# Designing a minibinder for an Enterocloster cell wall-binding protein

The target is a cell wall-binding protein from Enterocloster, or possibly one domain of it.

Target sequence: MKKIRVAGWMTGMGAAAAVLALSAQTAWAGSWIEEPMGWFYEKDDGETVRGWNQINGIWYYMDTETGVWQKEPAINRANAPYLMENMMAEAGLYQDEEKEMEYRVQYETKDTIEVLAGWEEKPGVFHSVNTFEINKKTKTAISSVTKEEYGVY

The starting binder, 66 residues long: QQLTPEQAIALIARRVRRRNRSGNKQKLQMREEDGAVYVYFEDGDYIWFNTDNADAAIRAAKKLLQ

Predicted starting complex, target first:
């Protein structure tokens, strides 16, 4: 018995939802494990996850070499879509239940990333309902529609 | 009314060449790679965009016009 399902998982899930054994909705059958260097997520087959993984509806980034959970993943083109999806979920922003919201990087400069939020209407036609400008230095995103500012973490 | 990715790349390449010929000491470098374009500024800034998104290419072109 070496698996520990503890505070890290509960903290990452928010207070109300984290306790429910409705873990049948998880993408992975596995457990959070705390070691001196940080947190890992171990699948039932004994393998630890790496890269981006969705666990109970939240995206977590694990260092690709070590498997250690990164609480503040780098703000770059590869990570931006996951950061935006987590940000939208945490903000409680409405999403059309019939359409899966996608986040696509539009362009990037040294200090900024522009992300479209929307869905593919048909092959090759993206319907955008919002654009977020991420500031890499302030670690914030601003909606073009509402002008509201959010933390990316 | 929307530029194709190819038209947007051609526009940006033309503006990069024009700017580099004008005697501007801050020259731009343009690189194309697997589905994307970089435009590098001498101060270390850059614009990256996905060539599959004409709107991104248009935004990049507008920034170069500044």
């Amino acid at each position: 018995m070496k698996k520990i399902r503890v505070a890290g998982w509960m903290t990452g899930m928010g207070a109300a939802a984290a306790v429910l054994a409705l873990s049948a909705q998880t993408a992975w059958a596995g457990s959070w494990i705390e070691e001196p260097m940080g947190w890992f997520y171990e699948k039932d087959d004994g393998e630890t996850v790496r890269g981006w993984n969705q666990i109970n509806g939240i995206w977590y980034y694990m260092d690709t070499e070590t498997g250690v959970w990164q609480k503040e993943p780098a703000i770059n083109r590869a990570n931006a879509p996951y950061l935006m999806e987590n940000m939208m979920a945490e903000a409680g922003l409405y999403q059309d239940e019939e359409k899966e919201m996608e986040y696509r990087v539009q362009y990037e400069t040294k200090d900024t990333i522009e992300v479209l939020a929307g869905w593919e209407e048909k092959p090759g036609v993206f319907h955008s309902v919002n654009t977020f400008e991420i500031n890499k230095k302030t670690k914030t995103a601003i909606s073009s529609v509402t002008k509201e500012e959010y933390g990316v973490y | 009314q929307q530029l194709t990715p190819e038209q947007a790349i051609a526009l940006i390449a033309r503006r990069v060449r024009r700017r580099n010929r004008s005697g501007n000491k801050q020259k731009l470098q343009m690189r194309e790679e697997d589905g994307a374009v970089y435009v590098y500024f001498e101060d270390g800034d850059y614009i990256w965009f996905n060539t599959d998104n004409a709107d991104a290419a248009i935004r990049a072109a507008k920034k170069l016009l500044q």

The site centers on a target strand running from V105 to E108, the following loop residues T109 and K110, and nearby R77. At the start, binder Y38 hydrogen bonds to R77, binder D45, Y46 and W48 line the site from strand 3, and A56 of helix 2 rests on target Q106. Throughout, residues numbered above 66 are the target's and the rest are the binder's.

All structures and outcomes here are computed by modelling, and none is measured in an assay. Each trial edits the running best and is compared with it.

## The aromatic residues and their neighbors in strand 3

Trial 1 makes W48→K/K63→T, and predicted affinity for the target falls sharply. W48 lies against target R77, V105, Y107 and E108, and its backbone pairs with that of E108, whereas K63 in helix 2 has no steady contact. The variant has no reliable pose. Lysine probably replaces the broad ring poorly and brings a positive charge near R77, though the edits are not tested separately.

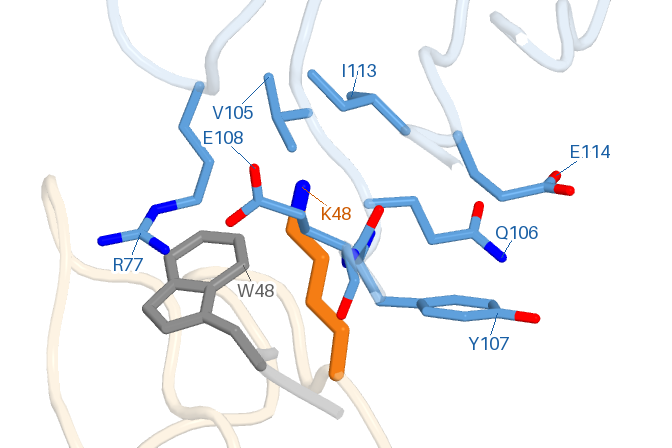
W48→K overlaid on the earlier pose near target R77, V105, Y107 and E108, with the old side chain gray, the new one orange and target residues blue. The close-ups each come from a single predicted structure, whose polar contacts are dashed; the text follows the consensus of the predictions, so the two can differ.

In trial 2 the binder is changed by D45→Y/K63→I, and a large impairment of binding is predicted. D45 hydrogen bonds to the backbone of target K110, and a bulky tyrosine may be unable to reproduce that short link. With no dependable pose for the variant, this remains an inference.

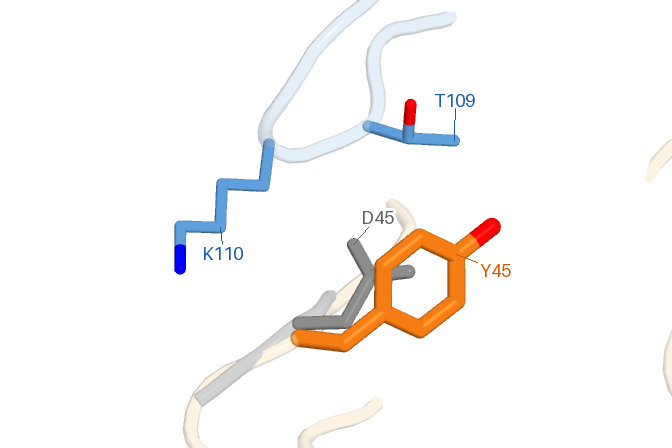
D45→Y overlaid on the earlier pose beside target T109 and K110.

Trial 3 introduces Y46→T/W48→L, and the modelled grip is much looser than before. Y46 hydrogen bonds to target E108 and K136 and lies along residues 108 to 110. Removing its ring together with that of W48 plausibly leaves too little surface to cover the site, and no convincing complex emerges.

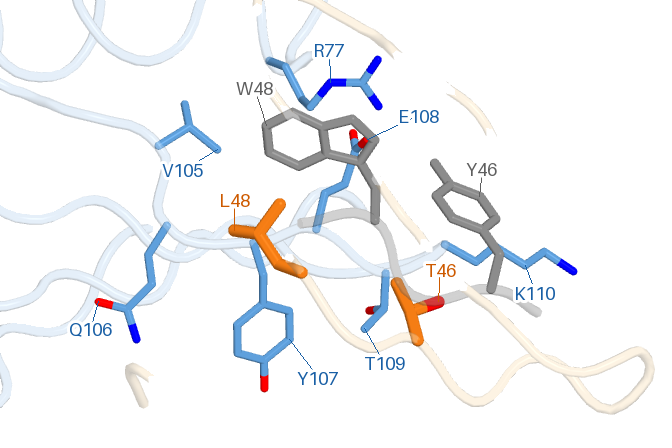
Y46→T/W48→L overlaid on the earlier pose along target V105 to K110 and R77.

For trial 4, Y46→F/W48→Y, the predicted outcome is a large gain of affinity. Y48 keeps the packing partners and backbone pairing of tryptophan, while F46 gives up the hydroxyl's hydrogen bonds and only grazes the target. Elsewhere, D45 loses its hydrogen bond, but Y38 now packs against target R77, K63 hydrogen bonds to Y107, and L64 meets T109. Slightly smaller rings may let the binder settle more closely. Both edits are carried forward.

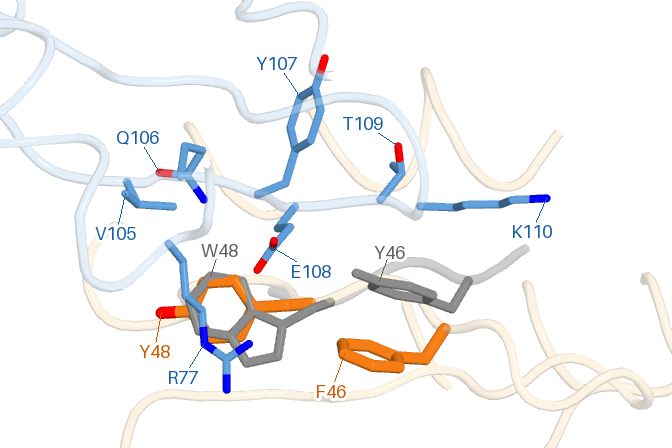
Y46→F/W48→Y beside target R77, V105, Y107, E108 and T109.

Carrying D45→L/L64→M in trial 5, the binder is predicted to interact far more weakly than the running best. D45 rests against target K110, and L64 against Y107 and T109. Leucine removes a negative charge beside the lysine, and methionine is a more flexible filler than leucine. Either could explain why the variant cannot be placed reliably.

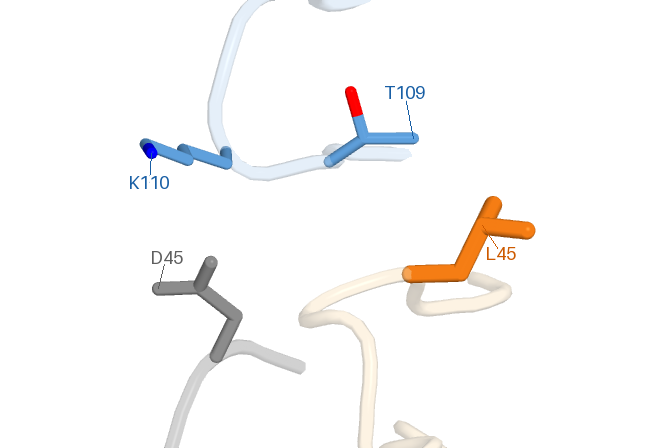
D45→L overlaid on the earlier pose near target T109 and K110.

## The flanks of strand 3 and the supporting fold

With I47→Q/D52→Q in trial 6, predicted affinity drops steeply. Q47 still contacts target T109, and loop residue 52 still just brushes G124, so the contacts do not explain the result. Isoleucine favors strands and may support the fold better than polar glutamine.

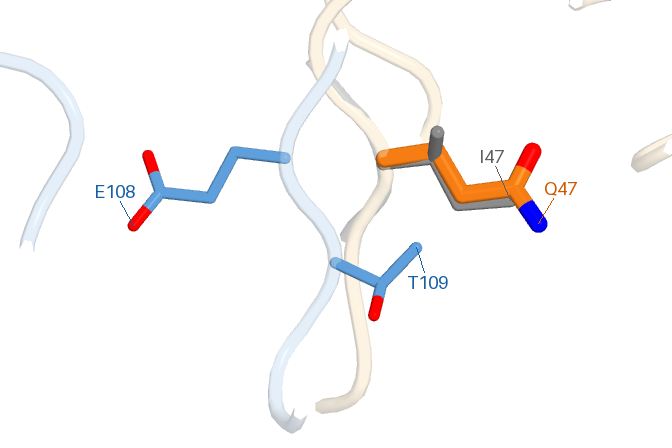
I47→Q beside target E108 and T109.

Trial 7 changes the binder by L28→V/D34→E, and predicted binding is enhanced. Neither position, in strand 1 and a loop respectively, contacts the target steadily before or after. F46, however, gains packing against target E108, which suggests an indirect adjustment of the sheet. Both edits join the running best.

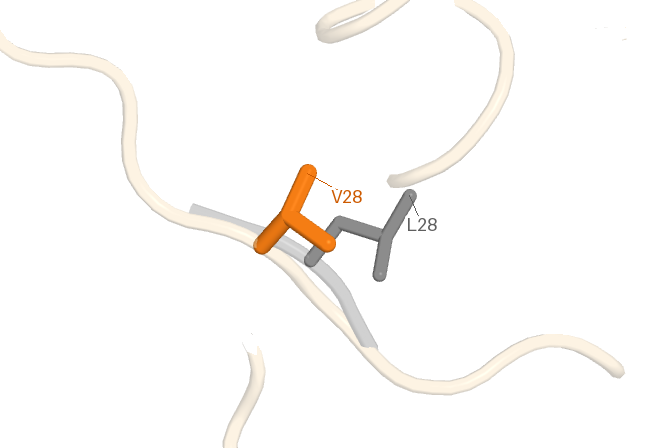
L28→V, with no target residue close enough to be drawn.

The F46→P/D52→E variant of trial 8 has a far looser predicted grip. F46 lies against target E108 and T109, while D52 only skims R104 and G124. Proline removes the ring and a backbone hydrogen bond donor, probably distorting strand 3, and the variant finds no reliable pose.

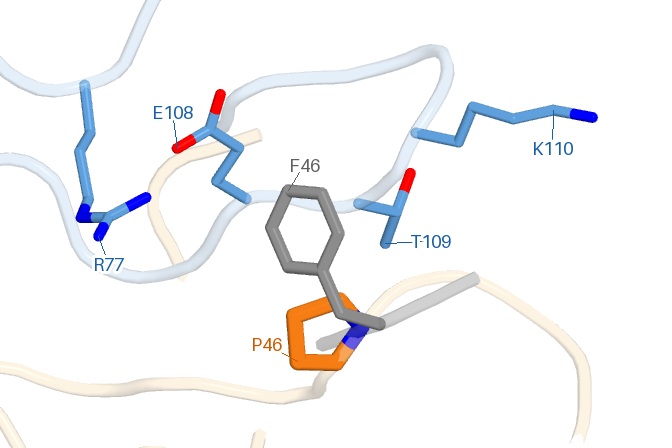
F46→P overlaid on the earlier pose near target R77, E108, T109 and K110.

Trial 9 tests D45→A/N50→E, with a large predicted loss of affinity. In the running best, D45 again hydrogen bonds to the target K110 backbone. N50 bonds to the backbone of V105 through its side chain, and both pairs with and packs against Q106. Alanine has no polar group to offer, and glutamate lacks asparagine's donor, so two anchors may fail together. The pose becomes uncertain.

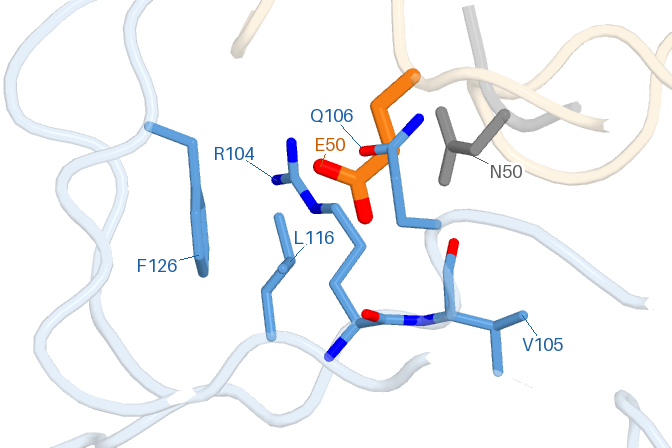
N50→E overlaid on the earlier pose near target R104, V105 and Q106.

Carrying N50→I/L64→I in trial 10, the binder forms a much weaker predicted interaction, again without a trustworthy pose. Isoleucine at 50 cannot make a side-chain hydrogen bond to target V105. At 64, its branching near the backbone may suit the helix, and the contact with Y107 and T109, less well than leucine.

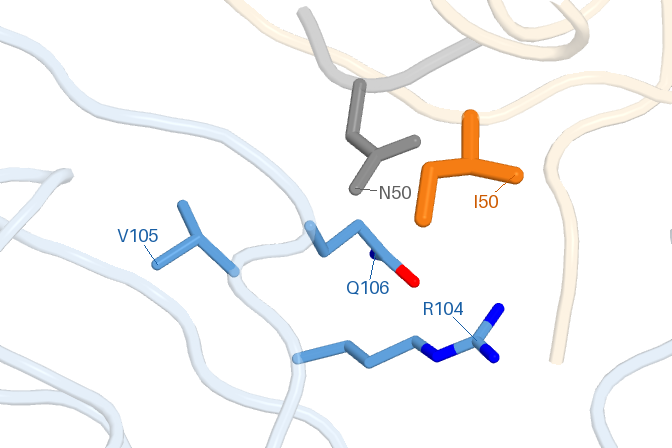
N50→I beside target R104, V105 and Q106.

## Helix 2 and the surrounding contacts

For D52→N/A60→H in trial 11, predicted affinity falls a long way. A60 sits against target Y107, but neither H60 nor N52 holds a steady contact. K63 also loses its bond to Y107, and binder N53 parts from target F126. Histidine may be too large for the space beneath the helix.

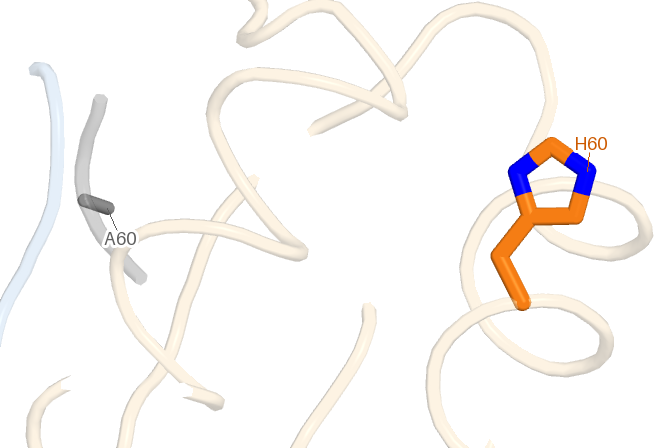
A60→H, with the old binder overlaid on the new pose and no target residue close enough to be drawn.

Trial 12 applies Q2→H/L64→I, and predicted binding is severely impaired. Q2, near the binder's N terminus, bonds to the backbone of target P123 and rests on V125, whereas H2 keeps neither contact. I64 retains Y107 but loses T109, and N53 loses its bond to the F126 backbone. Contacts thus thin at both ends of the interface.

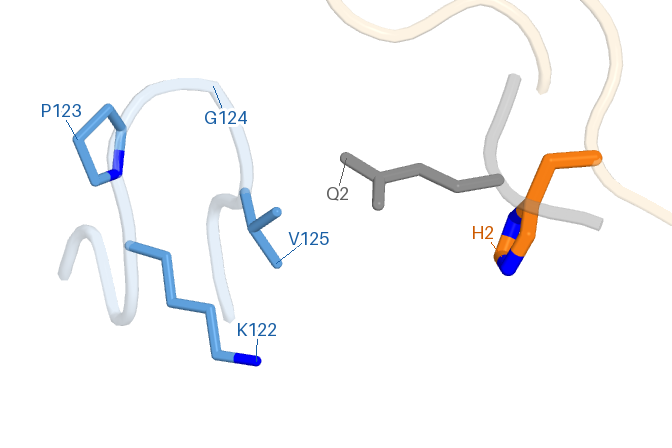
Q2→H near target K122, P123, G124 and V125.

With A56→V/A57→P in trial 13, the modelled grip loosens greatly. V56 adds target Y107 to alanine's contact with Q106, while P57 loses a faint contact with Q106. Binder Q2, N50 and N53 each lose an interaction too. Valine's bulk or proline's disturbance of the helix may shift the binder at a greater cost than the new contact repays.

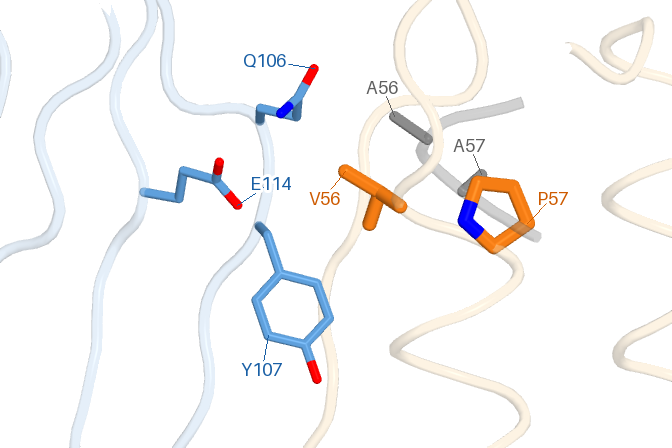
A56→V/A57→P near target Q106, Y107 and E114, with the old binder overlaid on the new pose.

Trial 14, F46→Y/A60→P, gives a predicted loss of affinity. The restored tyrosine only brushes target E108, T109 and K110, where phenylalanine packs against the first two, and N53 loses its bond to F126. P60 still meets Y107, although a proline may strain the helix.

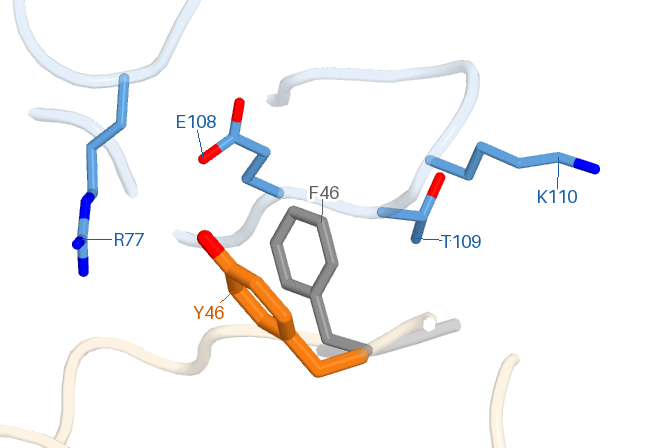
F46→Y beside target R77, E108, T109 and K110.

Carrying A56→T/K63→W in trial 15, the binder is expected to bind far more weakly, and its pose is unresolved. K63 hydrogen bonds to target Y107 and forms a salt bridge with E133, which uncharged tryptophan cannot do. Threonine, like valine earlier, may also crowd the spot where A56 meets Q106.

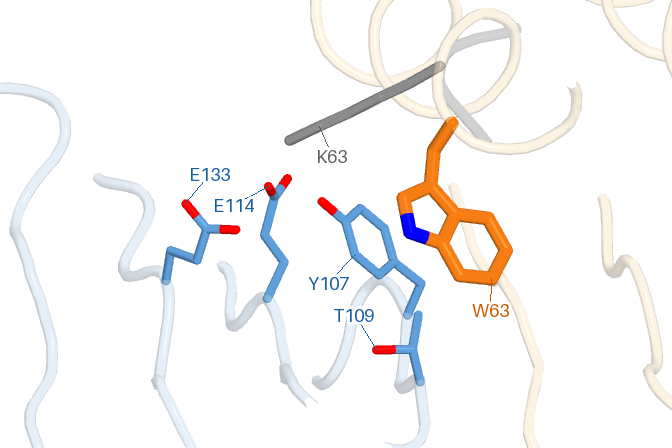
K63→W near target Y107, T109, E114 and E133.

For F46→Y/A57→V in trial 16, predicted affinity falls. V57 touches target Q106 as lightly as alanine does, while Y46 again trades packing on E108 and T109 for glancing contacts. The repetition suggests that the hydroxyl is unhelpful here, although no variant isolates it.

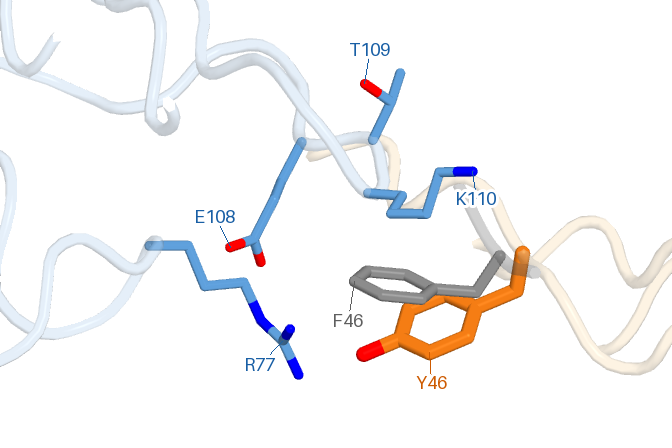
F46→Y next to target R77, E108, T109 and K110.

In trial 17 the binder is changed by L11→E/A54→P, and the prediction is enhanced binding. Position 11 in helix 1 makes no steady target contact either way, and P54 drops alanine's slight contact with target G124. Q2 loses its packing on V125, and N53 its bond to F126, so contacts do not explain the gain. Proline often suits the start of a helix and may steady helix 2. Both edits are kept.

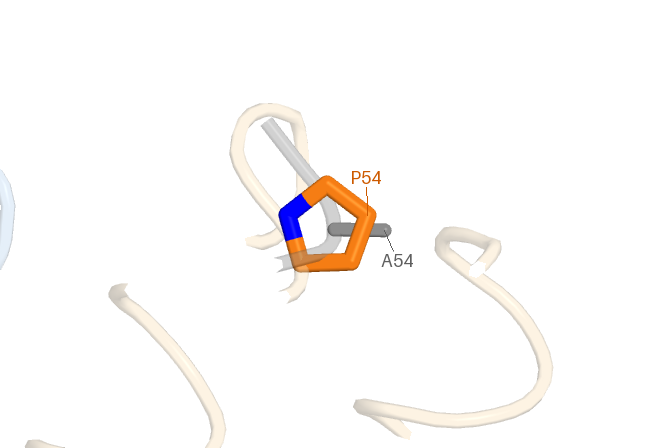
A54→P, with no target residue close enough to be drawn.

The F46→I/K63→R variant of trial 18 has a much looser predicted grip. I46 only skims target E108, T109 and K110. R63 keeps the hydrogen bond to Y107 and adds packing there, but its salt bridge goes to E114 instead of E133. The missing ring, the changed partner or both may be responsible.

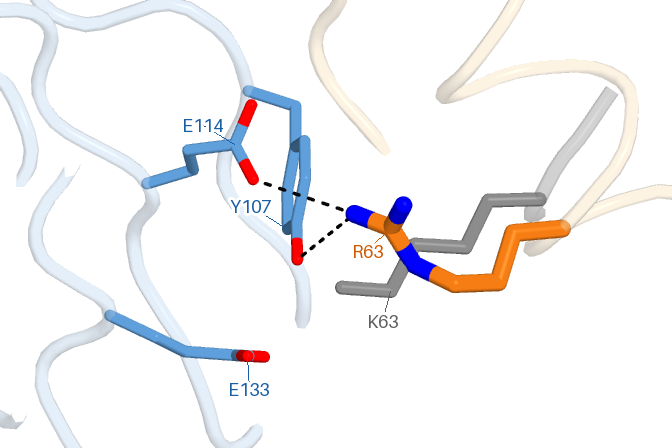
K63→R among target Y107, E114 and E133.

Trial 19 makes Q2→N/D52→E, and a large loss of affinity is predicted, with no reliable pose. Q2 lightly touches target K122 and V125, and D52 is equally marginal at G124. Such faint contacts do not account for so large an effect.

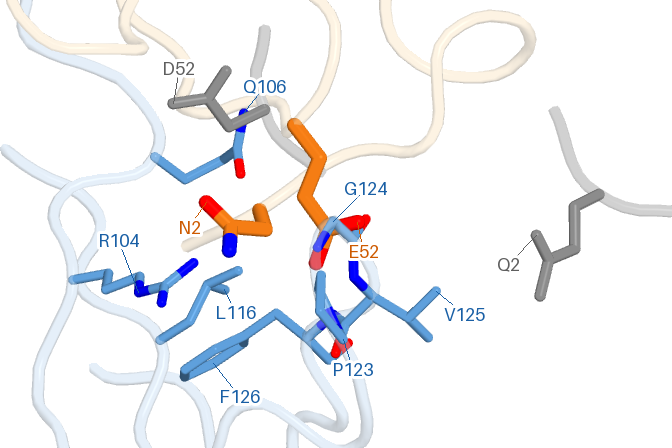
Q2→N/D52→E overlaid on the earlier pose near target R104, P123, G124 and V125.

## The complete interface

The best design overall comes from trial 17. It carries L11→E/L28→V/D34→E/Y46→F/W48→Y/A54→P, has a confidently modelled interface, and is predicted to bind far better than the start.

Its sequence: QQLTPEQAIAEIARRVRRRNRSGNKQKVQMREEEGAVYVYFEDGDFIYFNTDNPDAAIRAAKKLLQ

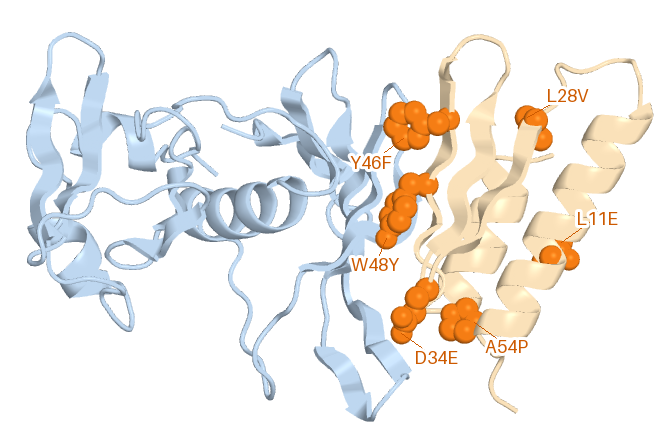
The whole final complex, with the target pale blue, the binder pale orange and side chains that differ from the start as orange spheres.

The predictions favor a binder strand that pairs with the target's backbone, through position 48 at E108 and position 50 at Q106. Its preferred side chains are tyrosine at 48 against target R77, V105, Y107 and E108, phenylalanine at 46 against E108 and T109, and isoleucine at 47 against T109. Short polar residues secure the ends, D45 at target K110 and N50 at V105, while Y38 bonds to R77.

In helix 2, the predictions favor small alanines at 56 and 60 against target Q106 and Y107, and leucine at 64 across Y107 and T109. Positive charges meet the target's glutamates, R59 at E114 and K63 at E133.

Because every edit comes in a pair, the cautions for single positions are inferences. The predictions argue against losing the rings at 46 and 48, replacing D45, N50, D52, K63 or L64, enlarging A56 or A60, and placing proline within strand 3 or inside helix 2 beyond its start.